**Client:** What is the target, and where does the antibody sit?

**Consultant:** It is an endoribonuclease L-PSP/chorismate mutase-like domain-containing protein from Hyphomicrobiales. The site spans a loop near its N-terminus, neighbouring helices and a later loop. Every structure and outcome here is a prediction, with no binding measurements behind it.

**Client:** Here is the target: MMNKITNNSYRLPKLPIPIGIYQPFRKVNNQIYVSGQLPISNGKIVADIKETNDFIVSAEKQLELATLNLIAQAASAVNSDIKKIKSCIRLNIYIVAPTNYTDHSSLANTSSKILNDFFPETHGHARTTIGVQSLPMGSLIEVDGIFEII

And the starting Fv, numbered sequentially along each chain: VH: EVQLQQSGPGLVKPSQTLSLTCAISGDSVSSPRSKWNWIRQSPSRGLEWLGRTYYSQQWWNDYAVSVKSRITINPDTSKNQFSLQLNSVTPEDTAVYYCARDGYRLSSITKVYTTDVWGQGTMVTVSS VL: QAVVTQPASVSGSPGQSITISCTGTSSDFGDNTLVSWYQQHPGKAPKLIIYEDSKRPSGISYRFSGSKSGNTASLTISGLQAEDEANYYCSSNKDRISFGGGTKVTVL

Modelled complex:
Amino acid sequence: MMNKITNNSYRLPKLPIPIGIYQPFRKVNNQIYVSGQLPISNGKIVADIKETNDFIVSAEKQLELATLNLIAQAASAVNSDIKKIKSCIRLNIYIVAPTNYTDHSSLANTSSKILNDFFPETHGHARTTIGVQSLPMGSLIEVDGIFEII
Amino acid sequence: EVQLQQSGPGLVKPSQTLSLTCAISGDSVSSPRSKWNWIRQSPSRGLEWLGRTYYSQQWWNDYAVSVKSRITINPDTSKNQFSLQLNSVTPEDTAVYYCARDGYRLSSITKVYTTDVWGQGTMVTVSS
Amino acid sequence: QAVVTQPASVSGSPGQSITISCTGTSSDFGDNTLVSWYQQHPGKAPKLIIYEDSKRPSGISYRFSGSKSGNTASLTISGLQAEDEANYYCSSNKDRISFGGGTKVTVL
């Protein structure tokens, strides 16, 4: 099932069914706080490292989908009218990286470029990127963020 | 109307550097809505994207894996243009080279895609 | 390193409809990837005729329509005319631009 919301490069995915008792987002004042998003399509993590045999290839593809899921959640908070979202103001990225990997920030640029493509007239976003021991469903990537409403 | 005008030599000797320039009118090379590509075309390989430069809070470059070790694409904001440098060329680099803009425009509350804009093309032959 | 496959040629008679297919992998041409189509006449630069799978830029004839299902995008030219004889390329544009190999359309 396709989402109508697009930009030059991407169509936003349909959202998966929530898996926890927390909310997928909270709107407070003019901000949307979006819960952690995994790179899930059709109930499965995409580009599993066992399939690609390449950490960078898997991580980049997972960052792409997780970021699209993040934007789709923010759009759902405004009834799928993405024009009501002014910008992404905060992006957090969690990466299950190989031992001794230290280029988290460079890898995270995958997500930042997508956000900038959706919101090109903004001042950018604040960002934190860290390595973690593990993520749900064996994912390499999780992202969350905060969006500002017009 | 956005227009792209290419310049640069059409003959380059093997092992030398191919250099081309694309002048922009009707848009800014630093526009946050635009990305500035170099694409080449040969009879045997069709259209092949080489790379891009663009400004999004900072300058970014993306390069095709096949040329990543030899290519540089730079903006020049003072002249409103962007360039291609391809080092260590061989006859396999013989092609028509295009610069191209990829972008869209916001209008009020609606995203509006602009027409994709291509330069006129420059035939570059790599030969002794 | 996406491999995007198009037929080498397609032909049709004036007034007929033809369809050009364009197929990639799920990771490079899947459900969240948008496809564009370009028309190129000999000696000219390519011209954008379809974007976002199915949308036409201003000035492009309604005879050109696009669709996408799974990893396959399709361009349909209805009411085929002599001026439609050209090469047609599909493309995706994400972290890199990938082009199909091109399809020569011949009007009989």
């Amino acid at each position: 099932m396709m989402n109508k919301i697009t930009n030059n490069s991407y169509r936003l995915p349909k959202l998966p069914i929530p898996i926890g008792i927390y909310q997928p987002f909270r709107k407070v004042n003019n901000q949307i706080y979006v819960s952690g998003q995994l790179p899930i399509s059709n109930g499965k993590i995409v580009a599993d490292i066992k399939e690609t045999n390449d950490f960078i290839v898997s991580a980049e593809k997972q960052l792409e989908l997780a970021t699209l899921n993040l934007i789709a959640q923010a759009a759902s908070a405004v009834n799928s009218d993405i024009k009501k979202i002014k910008s992404c103001i905060r992006l957090n990225i969690y990466i299950v990286a190989p031992t001794n990997y230290t280029d988290h920030s460079s890898l995270a640029n995958t997500s930042s470029k997508i956000l900038n493509d959706f919101f090109p007239e903004t001042h950018g976003h604040a960002r934190t990127t860290i390595g973690v021991q593990s993520l749900p469903m064996g994912s390499l990537i999780e992202v969350d963020g905060i969006f500002e409403i017009i | 109307e956005v227009q792209l005008q290419q310049s640069g030599p059409g003959l380059v000797k093997p092992s030398q550097t191919l250099s081309l320039t694309c002048a922009i009118s009707g848009d800014s090379v630093s526009s946050p809505r635009s990305k500035w590509n170099w694409i080449r075309q040969s009879p045997s390989r069709g259209l092949e994207w080489l790379g891009r430069t663009y400004y999004s809070q900072q300058w970014w470059n993306d390069y095709a894996v096949s040329v990543k070790s030899r290519i540089t694409i730079n903006p020049d904001t003072s002249k409103n243009q962007f360039s291609l440098q391809l080092n260590s060329v061989t006859p396999e680099d013989t092609a028509v080279y295009y610069c191209a803009r990829d972008g869209y425009r916001l209008s009020s509350i609606t995203k509006v895609y602009t027409t994709d804009v291509w330069g006129q093309g420059t035939m570059v032959t790599v030969s002794s | 390193q996406a491999v995007v496959t198009q037929p080498a040629s397609v032909s049709g008679s004036p007034g007929q409809s033809i369809t050009i297919s364009c197929t990639g992998t799920s990771s490079d041409f899947g459900d969240n990837t948008l496809v564009s189509w370009y028309q190129q006449h000999p000696g000219k630069a390519p011209k954008l005729i379809i974007y976002e799978d199915s949308k036409r830029p201003s000035g492009i004839s309604y005879r050109f329509s696009g669709s996408k299902s799974g990893n396959t995008a399709s361009l349909t030219i209805s009411g085929l005319q002599a001026e439609d004889e050209a090469n047609y390329y599909c493309s995706s544009n994400k972290d890199r631009i990938s082009f199909g190999g091109g399809t020569k359309v011949t009007v009989l």

What does heavy-chain R33K + N61R do?

**Consultant:** Arg33 forms a salt bridge with target Glu121, and Asn61 grazes target Lys113. The variant ranks lower than the start. It has no reliable modelled placement, so contacts cannot explain why.

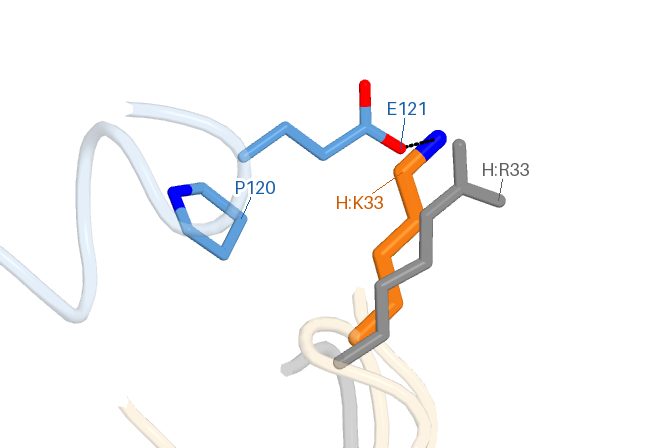
Heavy-chain R33K near target Pro120 and Glu121, with the old side chain gray, the new orange and target residues blue. These views use one predicted model apiece and draw its polar contacts as dashes; only those that persist from model to model count as bonds in the text.

**Client:** And heavy-chain V112G with light-chain L34I + D95I?

**Consultant:** Val112 has no stable contact, Leu34 lies against target Thr6 and Ser9 to Arg11, and Asp95 brushes target Tyr10. These swaps are expected to enhance affinity greatly, making this the best design so far. Gly112 skims the target's N-terminal loop, and Ile34 keeps a backbone hydrogen bond to target Ser9. Ile95 bonds through its backbone to target Tyr10 and rests on target Lys113, while light-chain Arg96 gains a salt bridge to target Glu60. Removing a negative charge near the target's acidic helix may help, though no swap is isolated.

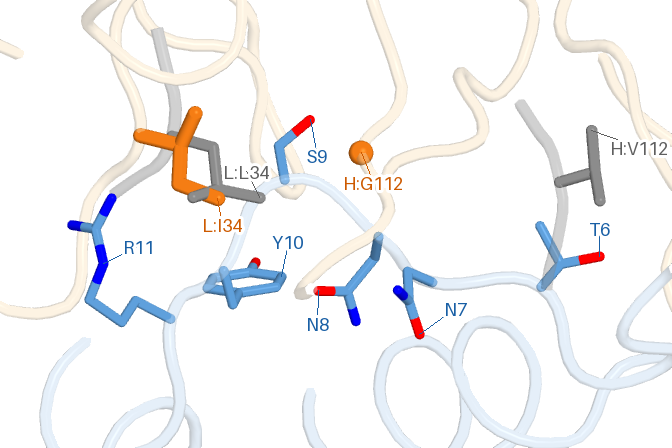
Light-chain L34I and heavy-chain V112G beside target Thr6 to Arg11.

**Client:** What about heavy-chain T114I with light-chain K94R?

**Consultant:** Thr114 makes no lasting contact; Lys94 touches target Tyr10 and pairs with target Glu64. This variant ranks higher and is carried forward. Arg94 keeps both partners, and Ile114 has no steady one. Arginine's broader charged group may suit the glutamate, but either swap could be responsible.

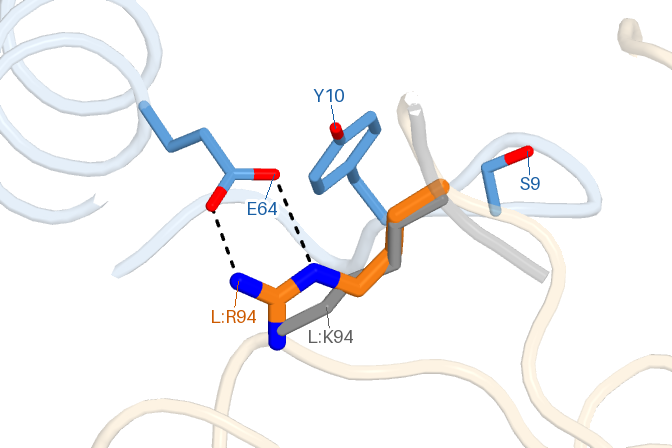
Light-chain K94R with target Ser9, Tyr10 and Glu64.

**Client:** How does heavy-chain S31N + I114S with light-chain R94K fare?

**Consultant:** Of these, only Arg94 steadily engages the target, at Tyr10 and Glu64. The combination is expected to reduce affinity. Lys94 retains the salt bridge, but the antibody shifts. This suggests that Arg94, Ile114 or both matter, although S31N could contribute.

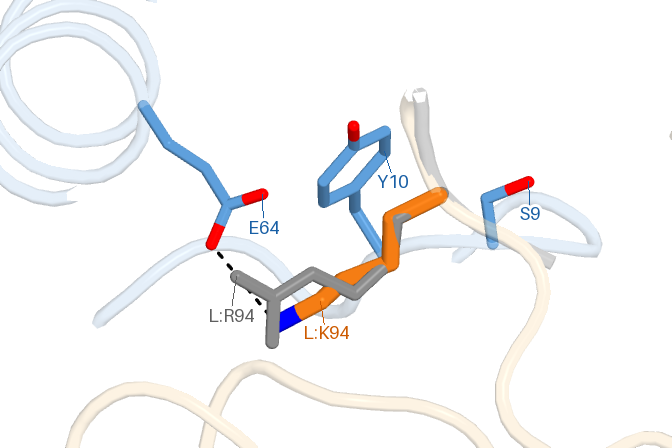
Light-chain R94K with target Ser9, Tyr10 and Glu64.

**Client:** And heavy-chain R105S + T110Q + G112L?

**Consultant:** Arg105 grazes target Asn8, Thr110 grazes target Thr6, and the Gly112 backbone bonds to target Asn8. The ranking is essentially unchanged, so the swaps are not kept. Gln110 meets target Ile5 and Thr6, and Leu112 meets target Asn8, but heavy-chain Gln57 loses its hydrogen bond to target Asn116. Gains and losses may cancel.

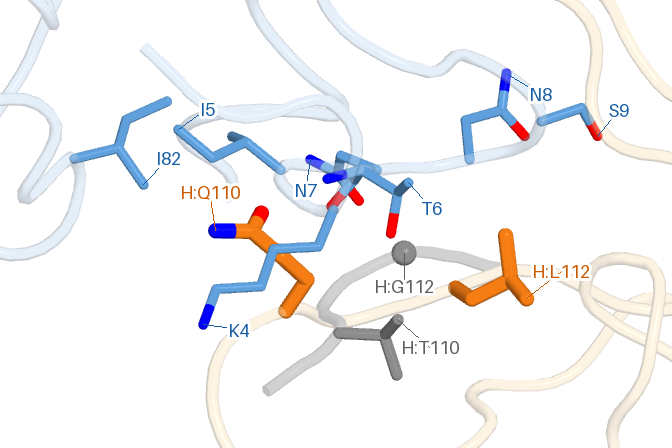
Heavy-chain T110Q + G112L along target Lys4 to Ser9.

**Client:** What happens with light-chain T33S + Y51W?

**Consultant:** Thr33 lightly touches target Ser9 and Arg11, as Tyr51 does target Asn8. The variant ranks far lower. The Ser33 backbone bonds to target Arg11, Trp51 remains marginal, and the antibody moves. Losing threonine's methyl or adding a larger ring might disturb the light-chain loops; the contacts leave this open.

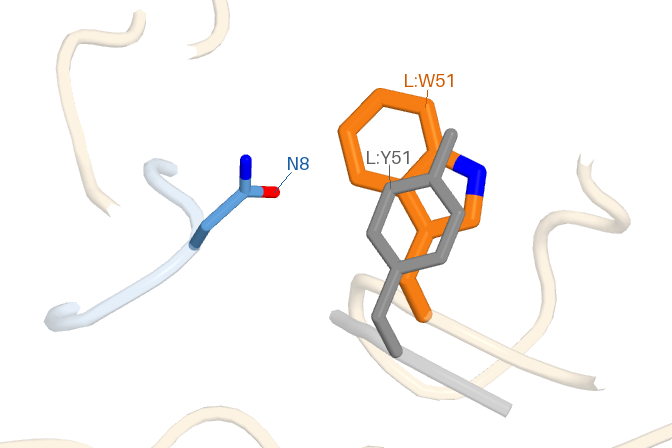
Light-chain Y51W near target Asn8.

**Client:** Consider heavy-chain I114Y with light-chain T33S + I34Y.

**Consultant:** Ile114 lacks a steady partner, Thr33 brushes the target's N-terminal loop, and Ile34 nestles against it, bonding to its Ser9. Affinity is expected to be sharply reduced. Tyr34 loses that bond, the antibody shifts, and light-chain Ile95 leaves target Lys113. Tyrosine may be too bulky at 34, though the other swaps share suspicion.

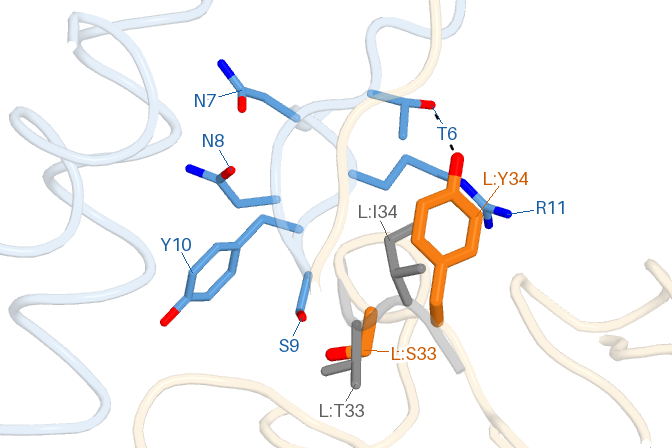
Light-chain I34Y + T33S beside target Thr6 to Arg11.

**Client:** And light-chain Y51D + N93Q?

**Consultant:** Tyr51 skims target Asn8, and the Asn93 backbone bonds to target Ser9. This ranks lower than the best design so far. Asp51 has no stable contact, and Gln93 loses the bond, perhaps because its longer side chain displaces the backbone.

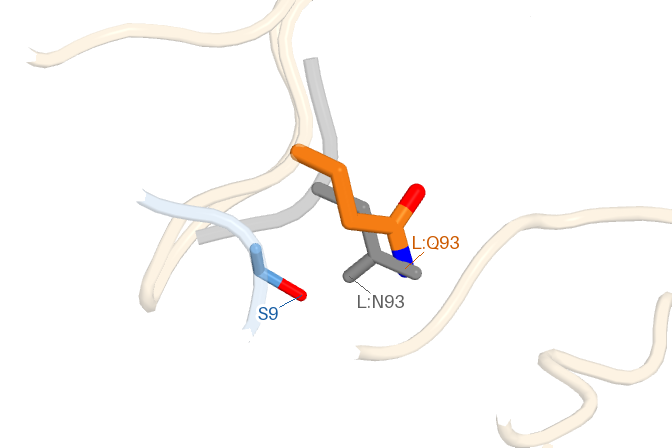
Light-chain N93Q beside target Ser9.

**Client:** What of heavy-chain K35D + S56V + R105V?

**Consultant:** Lys35 forms a salt bridge with target Asp117; Ser56 and Arg105 just reach target Asn116 and Asn8, respectively. The swaps are expected to reduce affinity greatly. Asp35 pairs with target Lys113 but sits near target Asp117. Val56 leans on target Asn116, yet the antibody shifts and heavy-chain Gln57 loses its hydrogen bonds. Repulsion between the aspartates is a plausible cause.

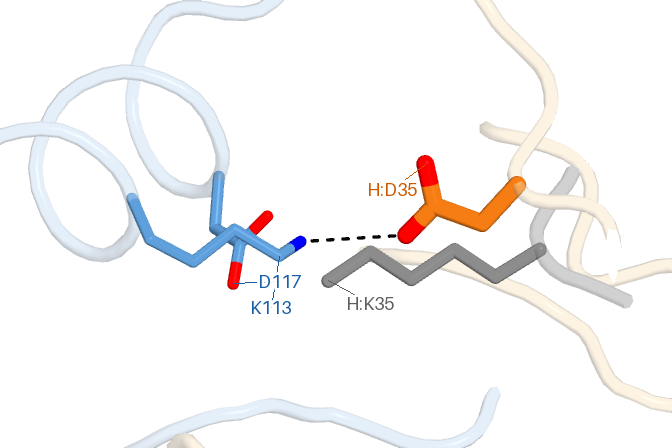
Heavy-chain K35D with target Lys113 and Asp117.

**Client:** How about heavy-chain Y104H with light-chain I34V?

**Consultant:** Tyr104 rests on target Pro120, and Ile34 covers target Thr6 and Asn8 to Arg11. Ranking higher, this becomes the best design so far. His104 keeps the proline contact, and Val34 covers target Asn8 to Arg11 without the backbone bond. Heavy-chain Lys111 gains contacts with target Asn7 and Pro120. The smaller side chains may together let neighbouring residues settle closer.

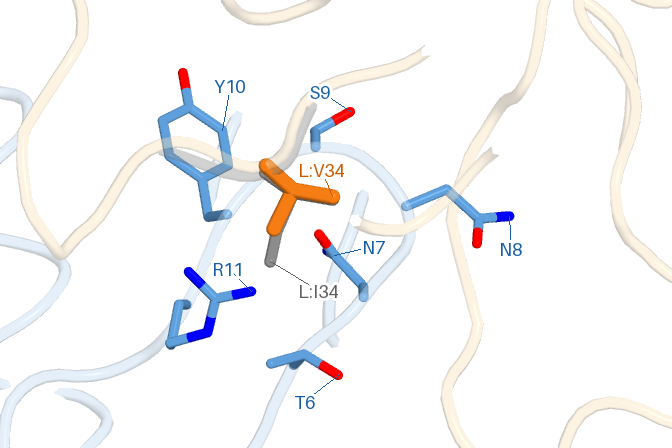
Light-chain I34V beside target Thr6 to Arg11.

**Client:** And heavy-chain K111P with light-chain R94F?

**Consultant:** Lys111 bonds through its backbone to target Asn7 and touches target Pro120; Arg94 engages target Tyr10 and Glu64. The pair ranks much lower. Pro111 meets target Phe118 instead, Phe94 makes contact without a salt bridge, and the shifted antibody loses contacts with target Asn8. Proline's rigidity and the missing charge could both contribute.

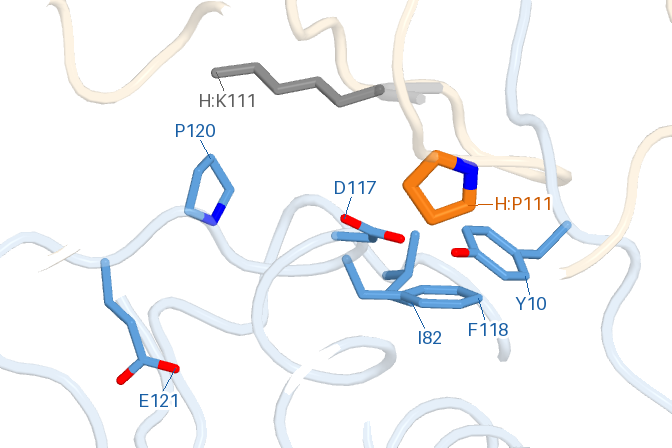
Heavy-chain K111P near target Asp117, Phe118 and Pro120.

**Client:** What does light-chain N32V + T33E do?

**Consultant:** Asn32 bonds to the backbone of target Arg11 through both side chain and backbone, and touches target Leu68. The Thr33 backbone also bonds to that arginine. Expected affinity is greatly reduced. The backbone bonds survive and Val32 reaches target Pro13, but the antibody moves. Valine cannot replace asparagine's side-chain hydrogen bond, which may matter, as may the new charge.

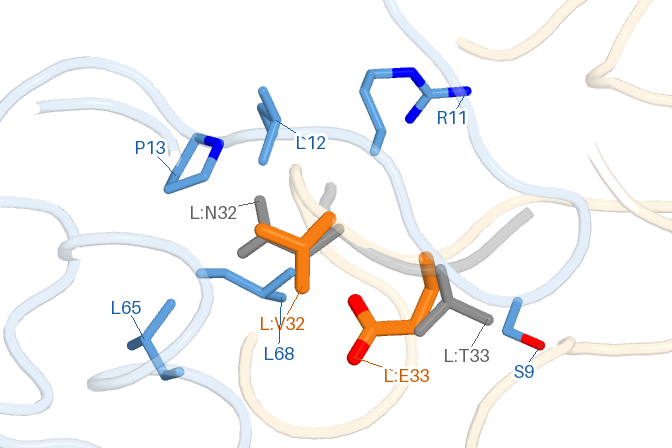
Light-chain N32V + T33E near target Arg11, Pro13 and Leu68.

**Client:** And heavy-chain I114D with light-chain V34E?

**Consultant:** Ile114 now touches target Asn8, and Val34 spans target Asn8 to Arg11. The variant ranks lower. Asp114 loses its contact, while Glu34 regains the backbone bond to target Ser9 but covers less of that loop. Charged groups probably fit these spots less well than nonpolar ones.

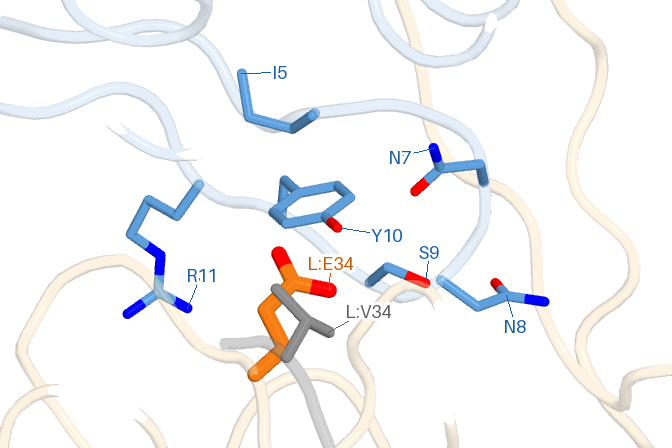
Light-chain V34E beside target Asn7 to Arg11.

**Client:** What about light-chain N32D + R94I?

**Consultant:** Asn32 holds the backbone of target Arg11, and Arg94 pairs with target Glu64. These swaps are expected to reduce affinity severely. No dependable placement emerges, so blaming the lost amide or positive charge is conjecture.

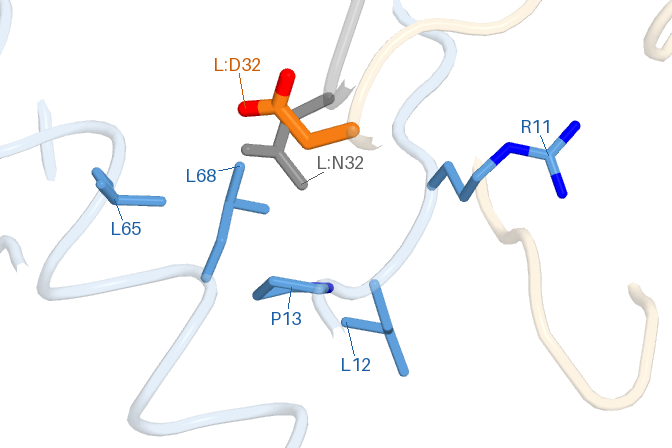
Light-chain N32D near target Arg11, Pro13 and Leu68.

**Client:** And heavy-chain G112L with light-chain T33S?

**Consultant:** The backbones of Gly112 and Thr33 bond to target Asn8 and Arg11, respectively. This ranks far lower. Ser33 keeps its bond, Leu112 loses its own, and the antibody shifts. Leu112 is tolerated in an earlier combination, whereas every variant with T33S drops steeply. Threonine may therefore support its loop's shape, though that swap never appears alone.

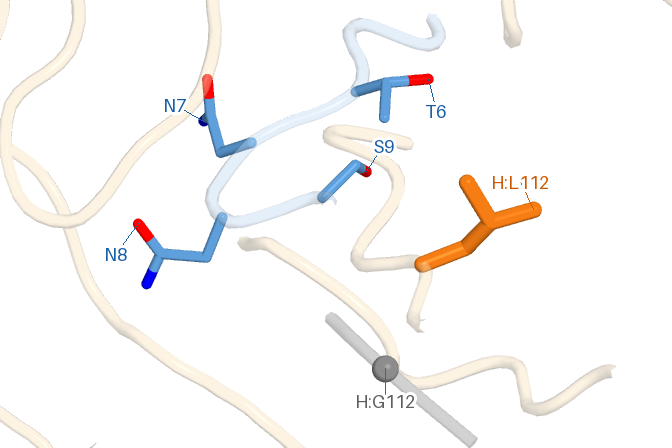
Heavy-chain G112L beside target Thr6 to Ser9.

**Client:** Which design is best overall?

**Consultant:** The one carrying heavy-chain Y104H + V112G + T114I and light-chain L34V + K94R + D95I. It ranks far higher than the start, with a confidently predicted interface.

Its sequence is: VH: EVQLQQSGPGLVKPSQTLSLTCAISGDSVSSPRSKWNWIRQSPSRGLEWLGRTYYSQQWWNDYAVSVKSRITINPDTSKNQFSLQLNSVTPEDTAVYYCARDGHRLSSITKGYITDVWGQGTMVTVSS VL: QAVVTQPASVSGSPGQSITISCTGTSSDFGDNTVVSWYQQHPGKAPKLIIYEDSKRPSGISYRFSGSKSGNTASLTISGLQAEDEANYYCSSNRIRISFGGGTKVTVL

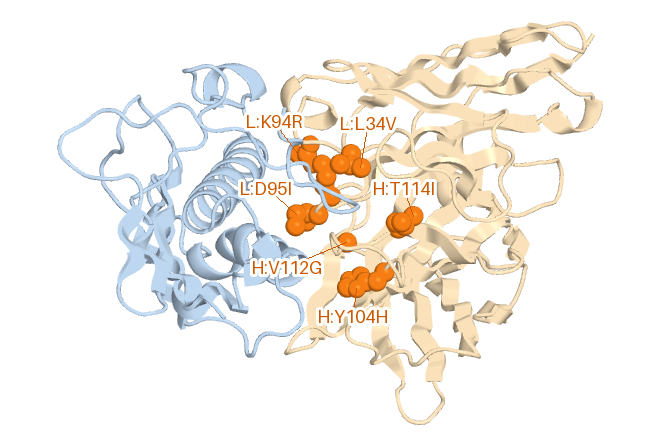
The final complex, with the target pale blue, the binder pale orange and side chains that differ from the start as orange spheres.

**Client:** So what does this target want?

**Consultant:** Along the target's Asn7 to Arg11, the predictions favor backbone hydrogen bonds and compact side chains: light-chain Asn32, Thr33, Asn93 and valine or isoleucine at 34, plus heavy-chain Gly112 and Ile114. Heavy-chain His104 and Lys111 cover target Pro120, and nonpolar light-chain Ile95 lies against the helices.

They also favor matched charges. Light-chain Arg94 and Arg96 face target Glu64 and Glu60, and light-chain Asp28 and Asp53 face target Lys61 and Arg11. Heavy-chain Arg33, Lys35 and Asp62 meet target Glu121, Asp117 and Lys113.

They disfavor an acid at heavy-chain 35, proline at heavy-chain 111, an aromatic or acid at light-chain 34, uncharged residues at light-chain 94, and replacing light-chain Asn32 or Thr33. Because the swaps come in groups, each single-position preference remains an inference.